# Substitutions in a minibinder against a DinB family protein

The target was a DinB family protein from an Armatimonadota bacterium.

Target sequence: MTLPLPACLYLVNSLDNTPAALTALLSPLPTNDPIWDTSPDPDRFPLREIVAHLADWEDVWRERLERTLIEDNPLIPRPDINQRAEKQGYADADPQESLAHFQERRVRLTTWLRSLPTDAWSRPARFDRMGDLTMDGLVALALAHDSYHVRQISEWLAAD

Starting binder: QLSAEEVREILQQWLEDVAQAARYLLESDDDGNELFRRFFREMLEAFRAIFKRYFDEEEAREIMKRFFAKMDDEDIDRFYEEVFEDR

In silico complex, binder last:
Amino acid sequence: MTLPLPACLYLVNSLDNTPAALTALLSPLPTNDPIWDTSPDPDRFPLREIVAHLADWEDVWRERLERTLIEDNPLIPRPDINQRAEKQGYADADPQESLAHFQERRVRLTTWLRSLPTDAWSRPARFDRMGDLTMDGLVALALAHDSYHVRQISEWLAAD
Amino acid sequence: QLSAEEVREILQQWLEDVAQAARYLLESDDDGNELFRRFFREMLEAFRAIFKRYFDEEEAREIMKRFFAKMDDEDIDRFYEEVFEDR
């Protein structure tokens, strides 16, 4: 069921605060710290690539939301994260540039979300492996995705 | 550069925002939606990771009480154990 508009706008406000949380976690790291390129699990991204991934996924989230707004109950596929990581060069990204891109793209995303009419928030889409959602649910998933990676970053920092 | 206190303040604000989003989802979820379960799980894991690294137990408990003031004390204690259960 669809959230009331004040709750939807609160989700948008919450998305606005993720860049500050990432800055708080990562700003103590020296630019050349080797922790940027180590991971406690060889099958998981190191910090450098996590931040690049967050910046890259802003484009993925924006496309998902735009399709949901424009198309009639679209089937939205899951991108191949490993293919995108290679194509976008996560391993070579500058973490400070990635964080700045994330912040800039997040501001544009939330500005756009605030401009949407009330009935946009109930528009449906079908998401590969996630089932049927509405726009408000997809925005909540974007915030859950933020939470997952904030947790991941916190765990990587603690593993040092 | 950010001081340790400034880092804690920023993280606490983000945790408050995420908890409030979770409360809105809970209050609006008539169906026990899978989205809410996923969101709540991710929120708990993020709280756990941040609390273990940046806050002591007393601070974490006080923050949890503010976030979930509508829960009774038994529910808060169970939720707290879930957040700080190291196993």

All structures were computer models, and every effect on binding was predicted from them rather than measured.

Step 1. Ile10→Tyr + Leu25→Ile was flagged as probably binding more loosely than the starting design, which was kept. In the binder's first helix, Ile10 had packed against target Ala20 and Ala24, and Leu25 against target Leu3 and Ala140. The variant could not be placed reliably on the target, so no new contacts explained the result.

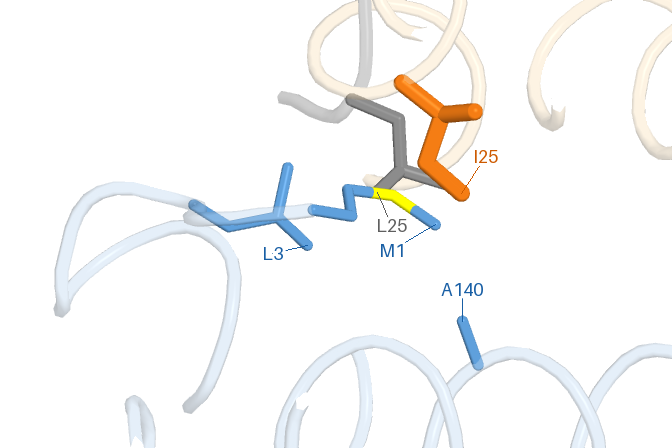
Leu25→Ile near target Met1, Leu3 and Ala140, with the old side chain gray, the new one orange and target residues blue. Dashes in these pictures mark polar contacts in a single prediction; the text goes by what most predictions agree on, which may be fewer bonds.

Step 2. Given Val7→Arg + Arg38→Phe, the binder was expected to bind better, and both substitutions were carried forward. Arg7 kept valine's contact with target Ala24, hydrogen-bonded to its backbone and reached target Pro28. In the second helix, Arg38 had lacked a steady partner, whereas Phe38 packed against target Met130, Leu141 and Ala144. Covering this nonpolar patch plausibly helped, though either substitution could have supplied the gain.

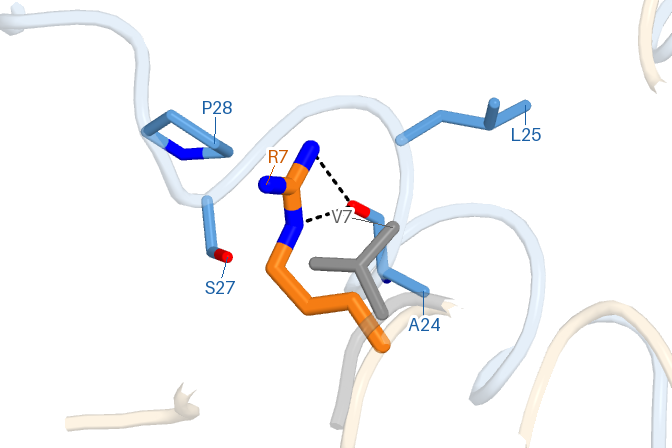
Val7→Arg near target Ala24, Leu25, Ser27 and Pro28.

Step 3. Against the best design so far, Leu11→Gln + Asp17→Glu ranked lower for predicted binding and was dropped. Gln11 hydrogen-bonded to the backbone of target Ala21 but lost leucine's contact with target Leu25. Glu17 kept aspartate's hydrogen bond to target Tyr10 but lost those to Ser14 and Asn17. Both a polar group on a nonpolar surface and a longer acid may have fitted poorly.

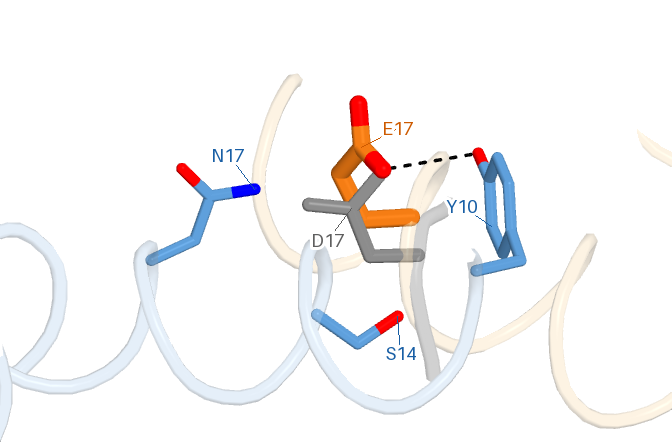
Asp17→Glu near target Tyr10, Ser14 and Asn17.

Step 4. Asp17→Ser was flagged as probably far tighter than the best design so far and was adopted. Serine gave up the hydrogen bond to target Tyr10 but kept those with Ser14 and Asn17, while binder Trp14 gained packing against target Thr18. A small, neutral hydroxyl probably suited this spot because it could hydrogen-bond without the cost of stripping water from a charge.

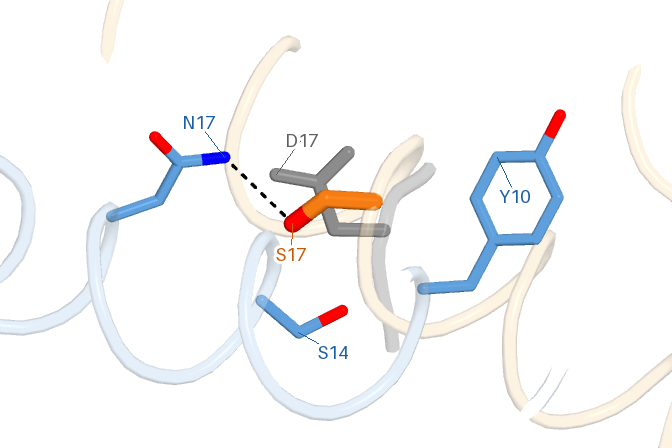
Asp17→Ser near target Tyr10, Ser14 and Asn17.

Step 5. With Ser17→Ala + Leu25→Asn, the binder was expected to bind far worse, and the pair was discarded. Alanine, lacking a hydroxyl, lost the hydrogen bond to target Asn17. Binder Leu25 had packed against target Met1 and Leu3, but polar Asn25 only grazed Leu3. Either loss could have mattered.

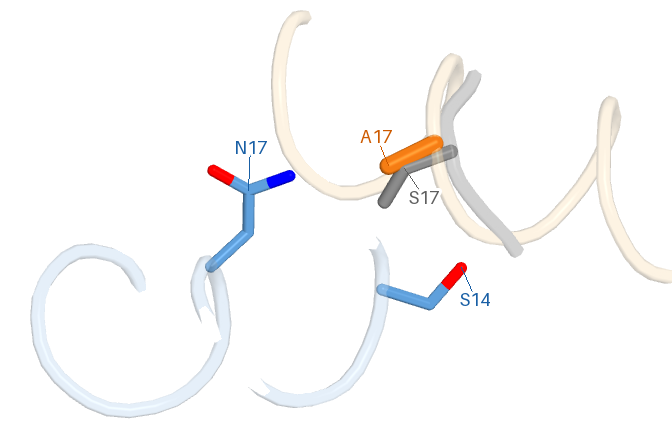
Ser17→Ala near target Ser14 and Asn17.

Step 6. Tyr24→Gly + Asp30→Met ranked higher for predicted binding and became the best design so far. Glycine gave up most of tyrosine's packing against target Ala7 and Tyr10. In the binder's loop, Met30 reached target Met1, where aspartate had made no lasting contact. This nonpolar pairing may have outweighed the lost ring, but the two effects were not separated.

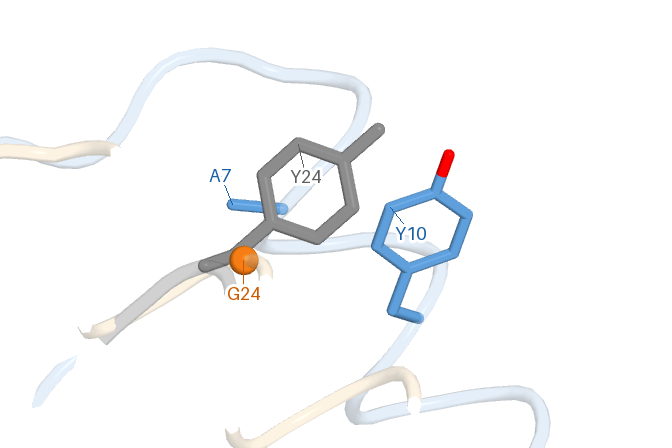
Tyr24→Gly near target Ala7 and Tyr10.

Step 7. Ile10→Trp + Gln20→Glu was flagged as probably indistinguishable from the best design so far and was not kept. Trp10 still touched target Ala20 but exchanged Ala24 for Thr23. Glu20 packed against target Tyr10 without glutamine's hydrogen bond to it. The bulkier ring seemed to shift contact more than add to it.

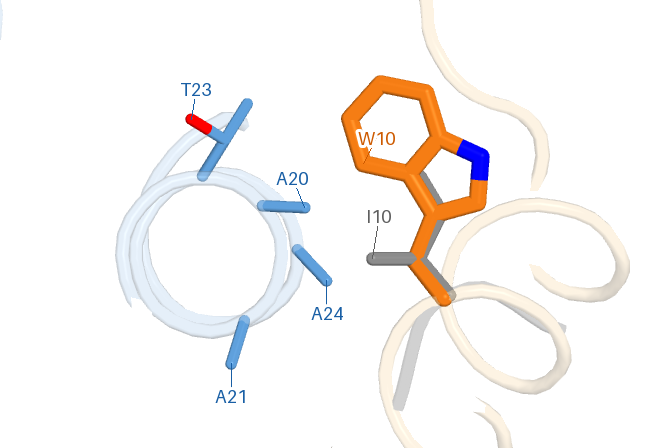
Ile10→Trp near target Ala20, Ala21, Thr23 and Ala24.

Step 8. Given Gln1→Glu, the binder was expected to bind no differently, and glutamine stayed. Neither residue at the binder's N-terminus held a steady contact with the target, so the added charge presumably had little to act on.

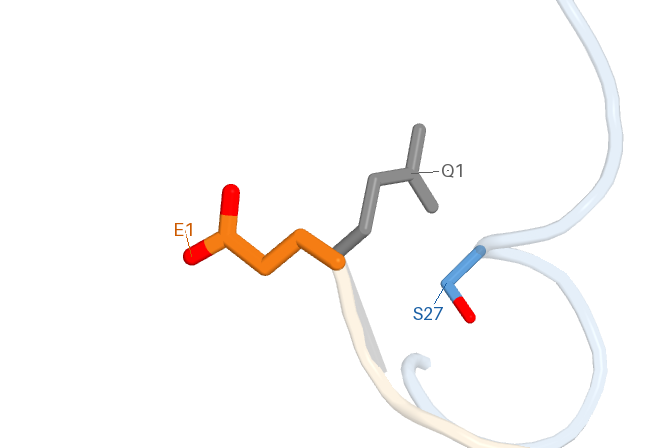
Gln1→Glu with target Ser27.

Step 9. Compared with the best design so far, Ala21→Gly + Leu25→Asp ranked far lower for predicted binding and was dropped. Binder Ala21 had packed against target Tyr10 and Leu11, which glycine only brushed, and Asp25 nearly lost touch with target Leu3. Removing a methyl group and putting a charge beside a leucine probably both weakened nonpolar packing. Glycine can also destabilize a helix.

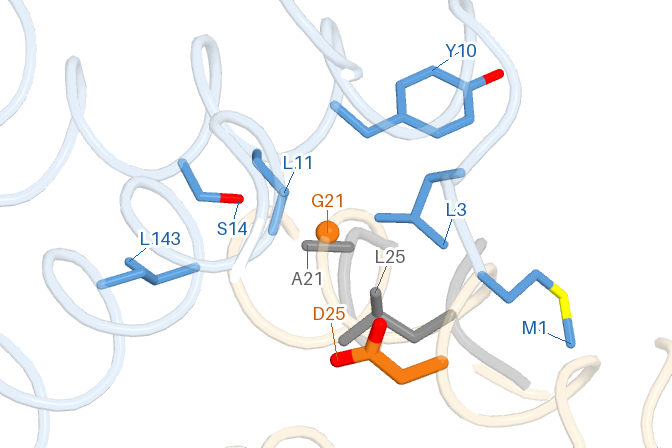
Ala21→Gly + Leu25→Asp near target Met1, Leu3, Tyr10, Leu11, Ser14 and Leu143.

Step 10. Leu2→Phe was flagged as probably binding much like the best design so far and was set aside. Near the start of the binder, leucine had skimmed target Thr23, Ala24 and Ser27, while phenylalanine packed against Thr23. This peripheral contact apparently added little.

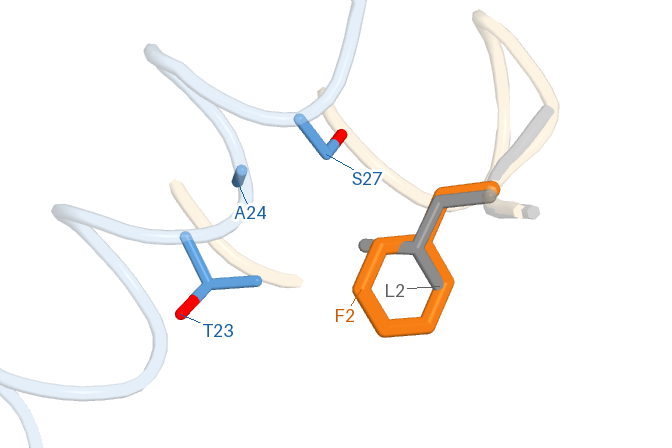
Leu2→Phe near target Thr23, Ala24 and Ser27.

Step 11. With Arg53→Thr, the binder was expected to bind about as well, and arginine was retained. Late in the second helix, Arg53 had packed against target Leu157 and hydrogen-bonded to its backbone. The shorter threonine did neither, suggesting that these contacts were dispensable, perhaps because water competes well for an exposed hydrogen bond.

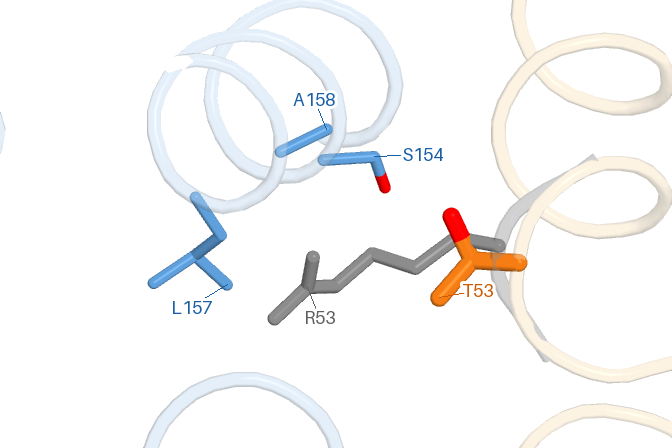
Arg53→Thr near target Ser154, Leu157 and Ala158.

Step 12. Ser17→His + Tyr54→Leu ranked far below the best design so far for predicted binding and was discarded. Histidine packed against target Asn13, Ser14 and Asn17 but replaced serine's side-chain hydrogen bonds with only a backbone one to Ser14. Leu54 lost tyrosine's contact with target Leu25, and binder Phe38 and Ala46 also lost packing. The imidazole ring may have crowded the interface, although the loss at position 54 could also have been responsible.

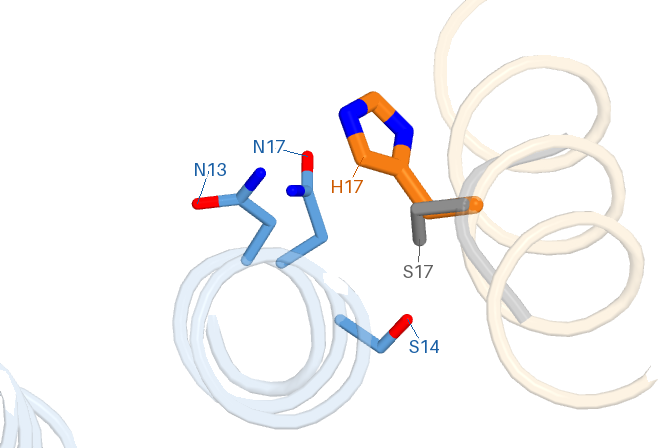
Ser17→His near target Asn13, Ser14 and Asn17.

Step 13. Gln20→Glu + Phe39→Ala was flagged as probably level with the best design so far and was not adopted. Glu20 again lost the hydrogen bond to target Tyr10. Phe39 had covered target Ala140, Leu143 and Ala144, whereas alanine reached only Ala140. New contacts from binder Leu35 to target Leu133, and from binder Phe36 to target Leu3 and Asp136, may have compensated.

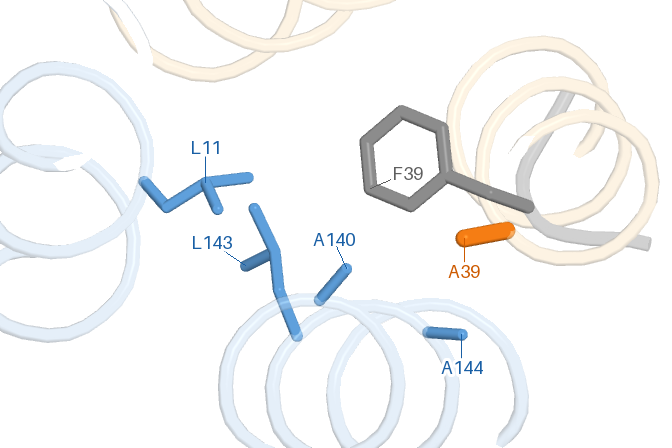
Phe39→Ala near target Leu11, Ala140, Leu143 and Ala144.

Step 14. Given Ala21→Val, the binder was expected to bind worse, so alanine stayed. Valine kept the contacts with target Tyr10 and Leu11 and added Leu143, but binder Phe39 lost target Ala140. The branched side chain, less favorable in a helix, may have disturbed neighboring packing despite touching more of the target.

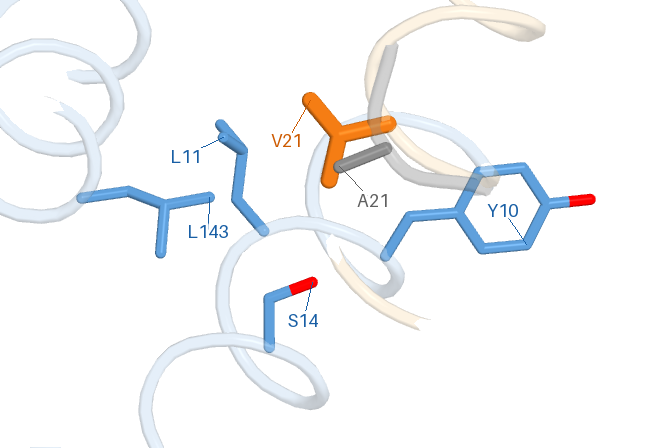
Ala21→Val near target Tyr10, Leu11, Ser14 and Leu143.

Step 15. Val18→Thr ranked about equally with the best design so far for predicted binding and was not kept. Valine had lightly touched target Ser14, Leu143 and Ser147. Threonine hydrogen-bonded to Ser14, but binder Ser17 lost its own bond to that residue, so one partner seemingly just replaced another.

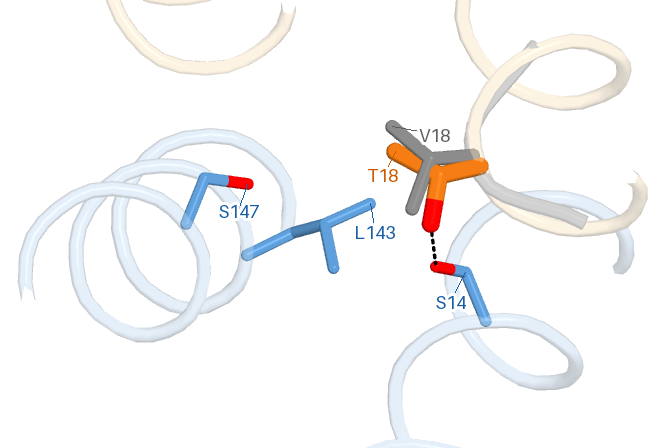
Val18→Thr near target Ser14, Leu143 and Ser147.

Step 16. Ala21→Val + Glu42→Lys was flagged as probably no tighter or looser than the best design so far, which was kept. Val21 again added target Leu143, while Lys42 kept glutamate's contact with target Ala144 but lost Tyr148. Comparison with step 14 suggested that lysine offset valine's cost, though the contacts did not show how.

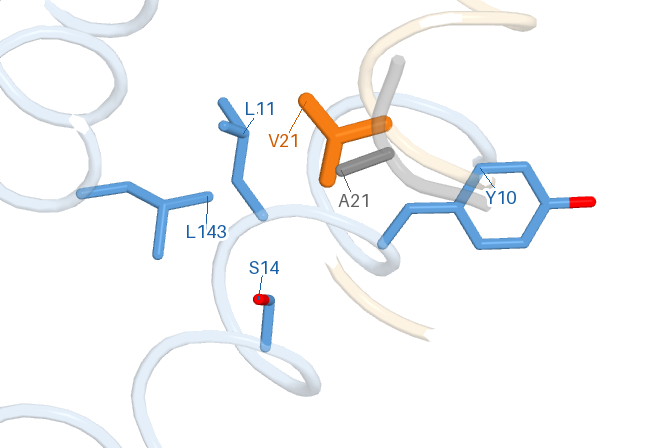
Ala21→Val near target Tyr10, Leu11, Ser14 and Leu143.

Step 17. With Phe36→Met + Phe39→Leu, the binder was expected to bind worse, and the pair was dropped. Met36 reached target Met1, where phenylalanine had lacked a steady contact. Leu39 kept target Ala140 and Ala144 but lost Leu143. Since alanine at position 39 had been tolerated in step 13, a smaller side chain there was an incomplete explanation. Removing Phe36 may have removed a ring able to compensate.

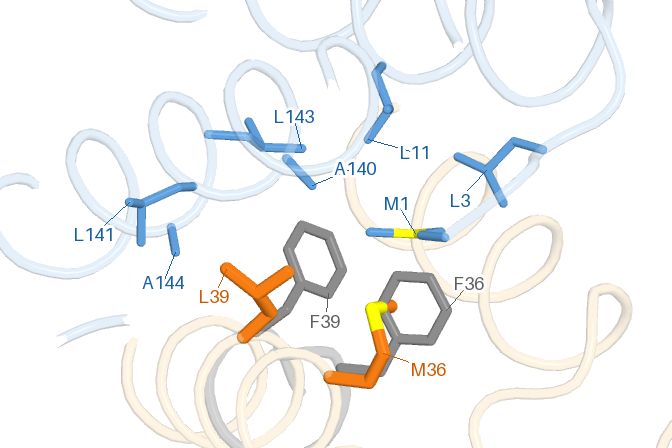
Phe36→Met + Phe39→Leu near target Met1, Leu3, Leu11, Ala140, Leu141, Leu143 and Ala144.

The best design overall came from step 6 and carried Val7→Arg + Asp17→Ser + Tyr24→Gly + Asp30→Met + Arg38→Phe. It was predicted to bind far better than the starting design, with a confidently modelled interface.

Final binder: QLSAEERREILQQWLESVAQAARGLLESDMDGNELFRFFFREMLEAFRAIFKRYFDEEEAREIMKRFFAKMDDEDIDRFYEEVFEDR

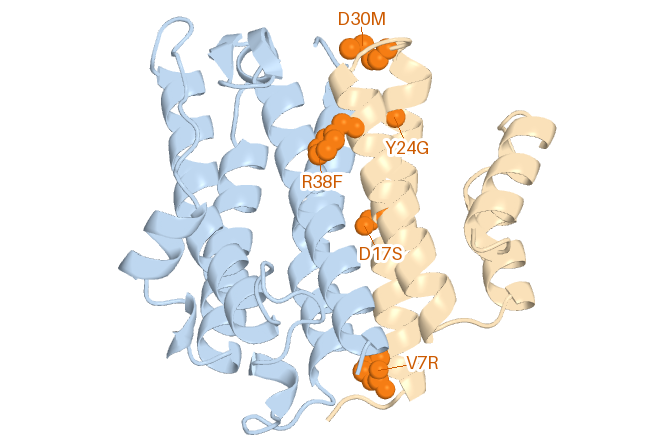
The final complex, with the target pale blue, the binder pale orange and side chains that differ from the start as orange spheres.

The predictions favored a mostly nonpolar interface with a few well-fitted polar groups. The clearest preference was a small, neutral hydrogen-bonding residue, serine, at binder position 17, facing target Ser14 and Asn17. Aspartate was far poorer there, and glutamate, alanine and histidine each appeared in losing pairs. Nearby, binder Trp14, never varied, packed between target helices and hydrogen-bonded to target Thr18.

Elsewhere, the models favored small Ala21 against target Tyr10 and Leu11, with binder Leu11 and Leu25 and binder Tyr54 retaining their nonpolar contacts. They also favored Arg7 reaching target Ala24 and Pro28, Phe38 on target Leu141 and Ala144, and Met30 on target Met1 alongside Gly24. Most of this evidence came from paired substitutions, leaving individual contributions uncertain.

The predictions argued against polar residues at binder positions 11 and 25, extra bulk or charge at 17, glycine at 21 or valine introduced there alone, and replacing Phe36 and Phe39 together. The substitutions tried at binder positions 1, 2, 18 and 53 made little predicted difference.